# Shaping a nanobody against an archaeal HMA domain

The target is an HMA domain-containing protein from Candidatus Pacearchaeota, possibly just one domain of it. Its binding site spans helices and neighbouring loops, where aromatic and aliphatic side chains lie among charged ones.

Target sequence: MEKEINFAIKKGVYCSWCADLMKKTLNQHFALKEIDVDVVKEKVHLITYKRISPKSIILFLKKRGYGLVEEKCISSK

Starting nanobody: QVQLVESGGGLVQAGGSLRLSCAASGSISSILYEGWYRQAPGKERELVAAINVEVGFPYYADSVKGRFTISRDNAKNTVYLQMNSLKPEDTAVYYCAASKYFERYSYWGQGTQVTVSS

The predicted pose of the binder on its target:
């Protein structure tokens, strides 16, 4: 079951090859359909093939020097 | 400003080993990542291995896992790529790369040729 997850970048991505490294790292360890890393906006957007805890992704990346926080959808309804 | 100088490339037979070195100098205190890319003729540049300088955690491309090891000597500001069980497919120019905290600019060496003969 696909799921959309969004993060804000707090640490560890400043240039295009930093972003490339993050994408490759994530692809090696998680079943991801889509990875978008926006260095300028400091955002990460993921689409997963199955449910993955956003906290497990945050912890995995923290061990590798990246700081992300989940951007939870705030309902406008 | 960061200067990166690669060394250790050469010609080696398949199954052999080489150790690449990348010495960093200049404004090196804020280096965040160091790594190795390679490019074979007619192919896109490929990330091979990288290391986060602060936490020391390595990355390896699937094509080199178990054969290549990246390491860093912090006292010498030098990153190494130990390449074992080399294959002809590893033939490429190998580039050292670095990035710094809060900078969009990436630093690159001039490259060192690795040629693996069958």
């Amino acid at each position: 079951m696909e799921k959309e997850i969004n993060f804000a970048i707090k640490k560890g991505v400043y240039c295009s090859w930093c972003a490339d490294l993050m994408k490759k790292t994530l692809n090696q360890h998680f079943a991801l359909k889509e990875i978008d890393v926006d260095v300028v906006k400091e955002k990460v957007h993921l689409i997963t093939y199955k449910r993955i805890s956003p906290k497990s992704i945050i912890l995995f990346l923290k061990k590798r020097g990246y700081g992300l926080v989940e951007e939870k959808c705030i309902s406008s309804k | 400003q960061v200067q990166l100088v690669e060394s250790g490339g050469g010609l080696v037979q398949a199954g052999g080993s080489l150790r690449l070195s990348c010495a960093a100098s200049g404004s090196i205190s804020s280096i965040l990542y160091e790594g190795w890319y390679r490019q074979a003729p007619g192919k896109e540049r490929e990330l091979v291995a990288a290391i986060n300088v602060e936490v020391g955690f390595p990355y390896y491309a699937d094509s080199v896992k178990g054969r290549f090891t990246i390491s860093r000597d912090n006292a010498k500001n030098t990153v190494y790529l130990q390449m074992n069980s080399l294959k002809p497919e590893d033939t490429a120019v190998y580039y050292c790369a670095a990035s710094k905290y809060f900078e969009r600019y990436s630093y690159w060496g001039q490259g060192t040729q690795v040629t693996v003969s069958s």

Every structure here is computed, and every statement about binding is inferred from those models without measurement. Numbering runs sequentially along each chain and follows no antibody scheme. All mutations are in the nanobody, and each candidate is made from, and compared with, the running best.

## The loops around target W17

What happens with Y33L, E34Y and K100E?

Prediction: A large loss. In CDR1, L33 still lies against target W17, C18 and L21, but lacks tyrosine's hydrogen bond to the target G12 backbone and its contact with Y66. Nanobody N52 also loses its bond to the target R64 backbone. Positions 34 and 100 stay peripheral, although K100E reverses a charge. The blame cannot be assigned to any one mutation.

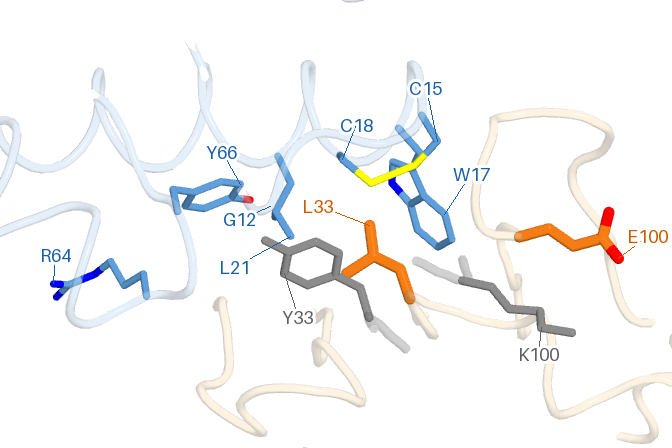
Y33L and K100E near target G12, C15, W17 and L21, with old side chains gray, new ones orange and target residues blue. Dashes in these pictures mark polar contacts in a single prediction; the text counts only contacts that most of the models share.

How does a candidate with V55N, Y59A and R104Y fare?

Prediction: It is expected to be a much weaker binder, and the model cannot place it reliably. In the starting CDR2, V55 rests on target R64 and G65, while Y59 covers L21, K24, T25 and Q28. Removing that ring is a plausible cause, though V55N and the CDR3 mutation R104Y may contribute.

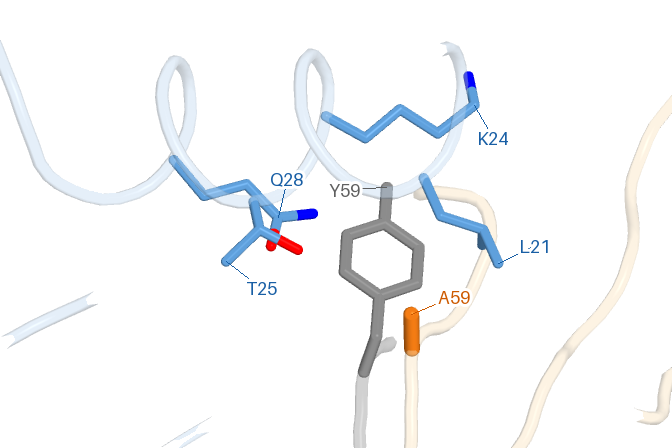
Y59A beside target L21, K24, T25 and Q28.

What about E34R, S99D and S106P?

Prediction: The effect is negative. R34 only grazes target W17, as the glutamate does. In CDR3, P106 cannot make serine's hydrogen bond to that tryptophan, and D99 brings a charge against target W17 and C18. Either could be costly, even though framework Y37 gains a bond to the tryptophan.

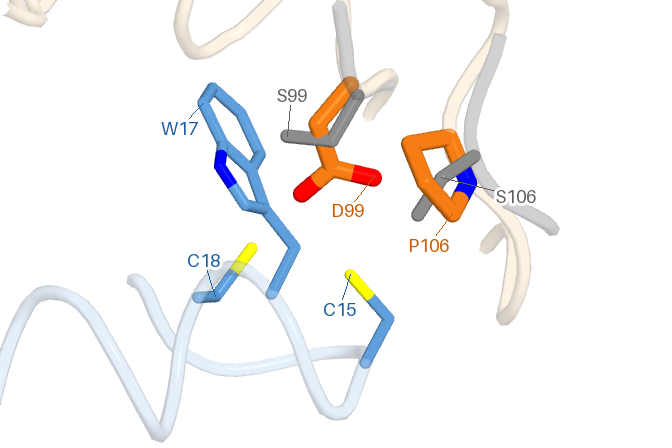
S99D and S106P with target C15, W17 and C18.

What do E34Y, S99A and F102R do together?

Prediction: They bring a gain, and this candidate becomes the running best. The contacts do little to explain it: Y34 only brushes target W17, A99 meets it as serine does, and R102 takes over phenylalanine's place on target Y14. Exchanging polar or charged groups for less polar ones near the tryptophan may help.

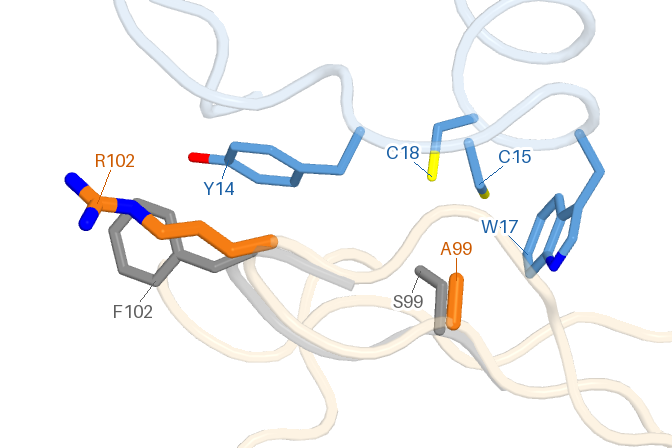
S99A and F102R with target Y14, C15, W17 and C18.

## The edges of the interface

What follows from P58E and Y105R?

Prediction: The effect is positive, and both mutations carry forward. Position 58 in CDR2 has no lasting target contact before or after, and R105 in CDR3 just reaches target C15. Nanobody F57 picks up target T25 while Y33 leaves target Y66, so the benefit may come indirectly, through loop shape.

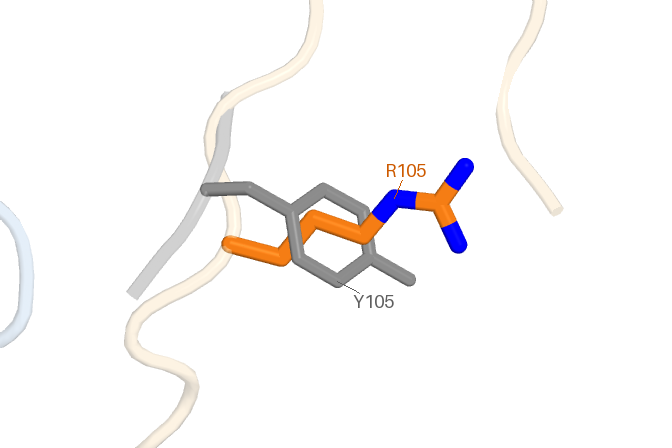
Y105R, with no target residue close enough to be drawn.

Where do V55T, A99S and R102G lead?

Prediction: There is essentially no change, so the running best stays. T55 loosens the contact with target R64 and G65, G102 largely gives up target Y14, and S99 still meets target W17. Unless their effects cancel, neither A99 nor R102 is essential.

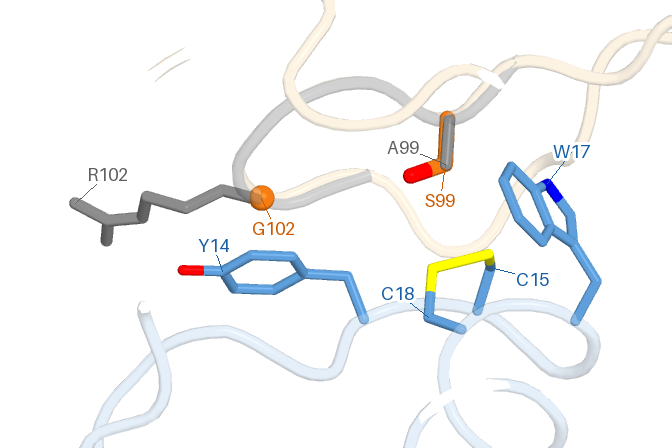
A99S and R102G with target Y14, C15, W17 and C18.

How do L32I, R104K and S106T compare?

Prediction: This candidate is expected to bind more weakly. I32 keeps leucine's contact with target Y14, and T106 sits closer to target W17 than serine does. K104 keeps the positive charge but loses arginine's contact with target V40, which hints that reach and shape matter there.

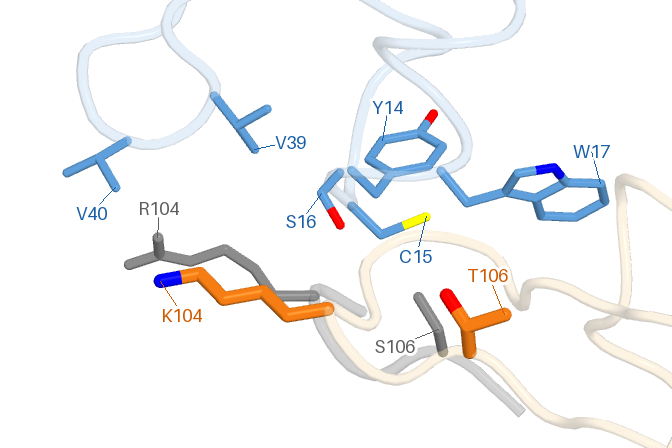
R104K and S106T among target Y14, C15, S16, W17, V39 and V40.

## Against target W17 and L21

What is the effect of Y34N with A97F?

Prediction: It is negative. A97, at the base of CDR3, nestles against target W17, whereas F97 makes no lasting target contact. N34 loses even tyrosine's light touch on the tryptophan, and nanobody Y59 slips off target T25. The phenylalanine may be too large for the space alanine occupies.

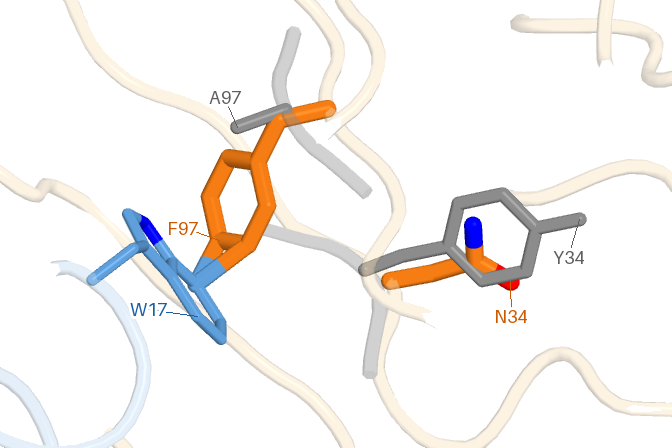
A97F and Y34N with target W17.

What comes of A50T and R102M?

Prediction: A loss, although the contacts look unchanged. T50 in CDR2 still meets target L21, and M102 still meets target Y14. Since glycine at 102 appears tolerated, suspicion falls more on threonine, which puts a branched, polar group against a hydrophobic leucine.

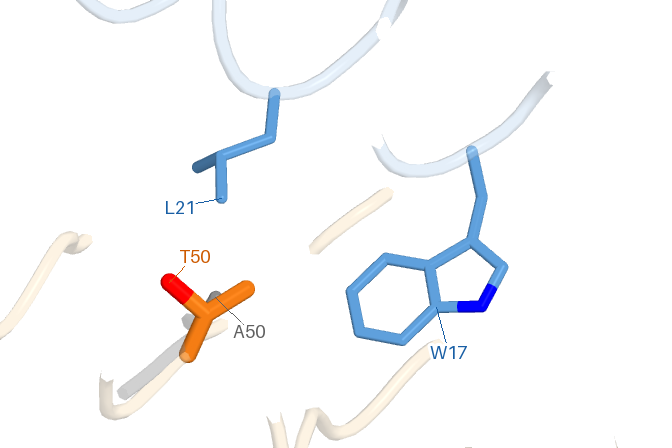
A50T with target W17 and L21.

How does the pair L32F and Y59F perform?

Prediction: A weaker binder is expected. F59 covers the same target residues as tyrosine, though without a hydroxyl for this partly polar surface. F32 extends from target Y14 to G12 and C18, and nanobody Y33 stops packing against the latter residues. The larger ring may be crowding its neighbour.

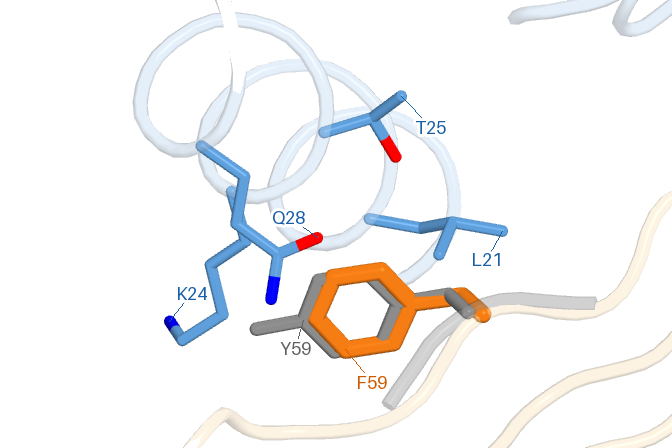
Y59F with target L21, K24, T25 and Q28.

What happens when G35N joins R104Y?

Prediction: The loss is large, despite new contacts. N35 presses on target W17, which glycine only skirts, and Y104 trades target V40 for Y14 and V39. A polar side chain may fit poorly beside the tryptophan. However, both candidates with R104Y so far fare badly, so that mutation is also suspect.

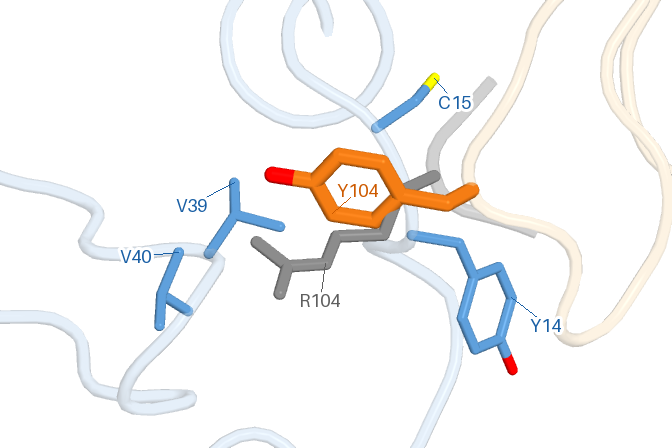
R104Y with target Y14, C15, V39 and V40.

## The aromatic positions and their neighbours

What do Y33F and Y101T change?

Prediction: Their effect is negative. F33 stays on target W17 and L21 and reaches Y66, but loses C18 and the hydrogen bond to G12. In CDR3, T101 hardly reaches target Y14, where tyrosine offers ring-to-ring contact. Framework W108 also leaves target W17. Thinner coverage of the target's aromatics could explain the result.

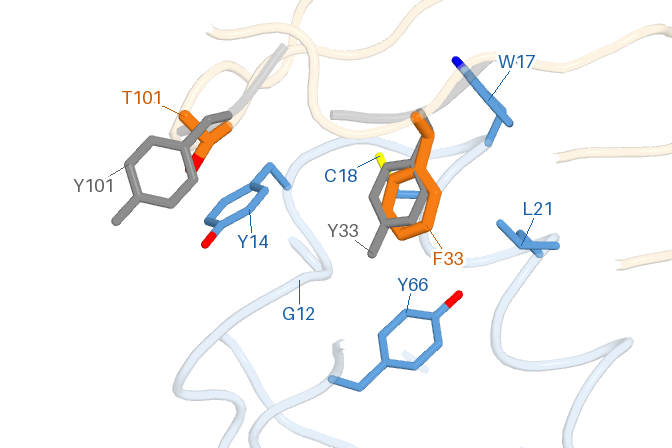
Y33F and Y101T with target G12, Y14, W17, C18, L21 and Y66.

How does the combination of Y33V, N52G and F57Y fare?

Prediction: It is expected to be a far weaker binder. The short V33 retains only target W17, giving up G12, C18 and L21. G52 loses asparagine's slight contact with target R64 and G65, and Y57 keeps target R64 but exchanges T25 for L21. Valine may underfill the hydrophobic patch, while glycine may loosen CDR2.

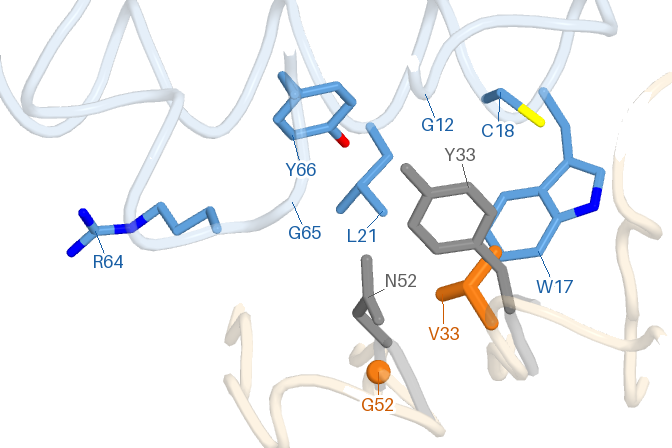
Y33V and N52G with target G12, W17, C18, L21, R64, G65 and Y66.

What results from R102P and S106Q?

Prediction: A large loss. Q106 replaces serine's faint contacts with hydrogen bonds to target S16 and the W17 backbone. Meanwhile, P102 comes away from target Y14, and framework W108 comes off target W17. Proline may distort CDR3, or glutamine may displace existing packing. Added hydrogen bonds evidently guarantee no predicted gain.

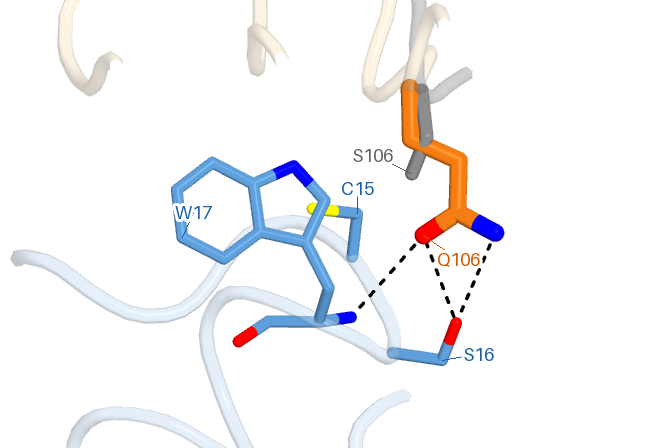
S106Q with target C15, S16 and W17.

What about Y34F, F57W and R102S?

Prediction: The effect is about neutral, and the running best is kept. F34 brushes target W17 as tyrosine does. W57 adds target L21 and Y66 to T25 and R64, while S102 mostly withdraws from target Y14. The wider CDR2 contact either adds little or is offset by the other mutations.

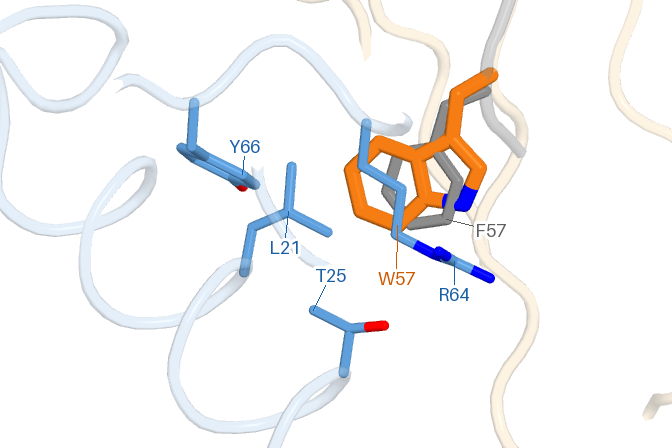
F57W with target L21, T25, R64 and Y66.

What does Y33L do alongside F57Y?

Prediction: The pair gives a gain and becomes the running best. L33 gives up the bond to target G12 but keeps W17, C18 and L21. Y57 stays against target T25 and R64, and its new hydroxyl offers a hydrogen bond to T25. Each mutation also appears in an earlier candidate with a large predicted loss, so its value probably depends on the surrounding sequence.

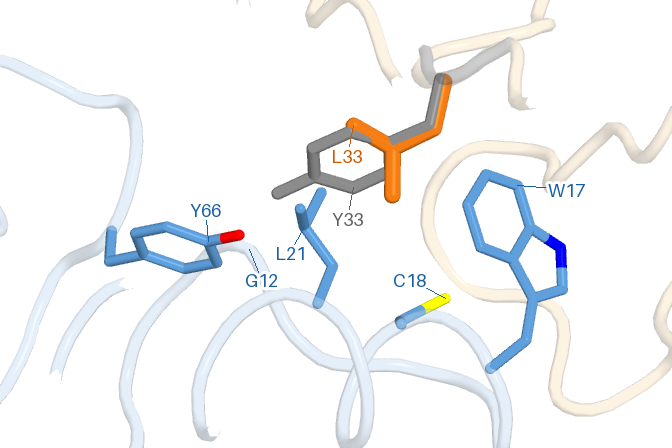
Y33L with target G12, W17, C18, L21 and Y66.

## The interface as a whole

The best design overall carries Y33L, E34Y, F57Y, P58E, S99A, F102R and Y105R. Its interface is modelled with confidence, and it is expected to be a much stronger binder than the start.

Final nanobody: QVQLVESGGGLVQAGGSLRLSCAASGSISSILLYGWYRQAPGKERELVAAINVEVGYEYYADSVKGRFTISRDNAKNTVYLQMNSLKPEDTAVYYCAAAKYRERRSYWGQGTQVTVSS

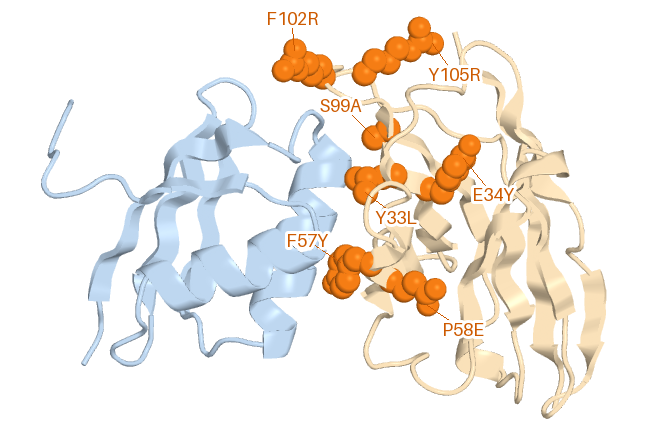
The final complex, with the target pale blue, the nanobody pale orange and side chains that differ from the start as orange spheres.

The predictions favor a close, mostly nonpolar fit around target W17 and L21. Nanobody L33 spans both, Y37, A97, A99 and W108 surround the tryptophan, and L47 and A50 meet the leucine. Small residues seem to suit nanobody positions 35, 50 and 97. Position 33 appears to need enough reach to cover target C18 and L21, but no hydrogen bond.

Along the target helices, the models favor nanobody tyrosines at 57 and 59, combining broad packing with polar tips. Nanobody L32 and Y101 cover target Y14, and R104 reaches target V40. Polar anchors complete the site: nanobody E54 forms a salt bridge with target K11, Y37 bonds to target D20, the A98 backbone to target W17, and D62 and the Y60 backbone to target Q28. These anchors are never mutated, so their worth is untested.

The predictions argue against stripping the rings from nanobody positions 59 and 101, replacing R104, enlarging S106, or putting charge at 99 or proline at 102. Because every candidate combines mutations, these single-position lessons remain inferences.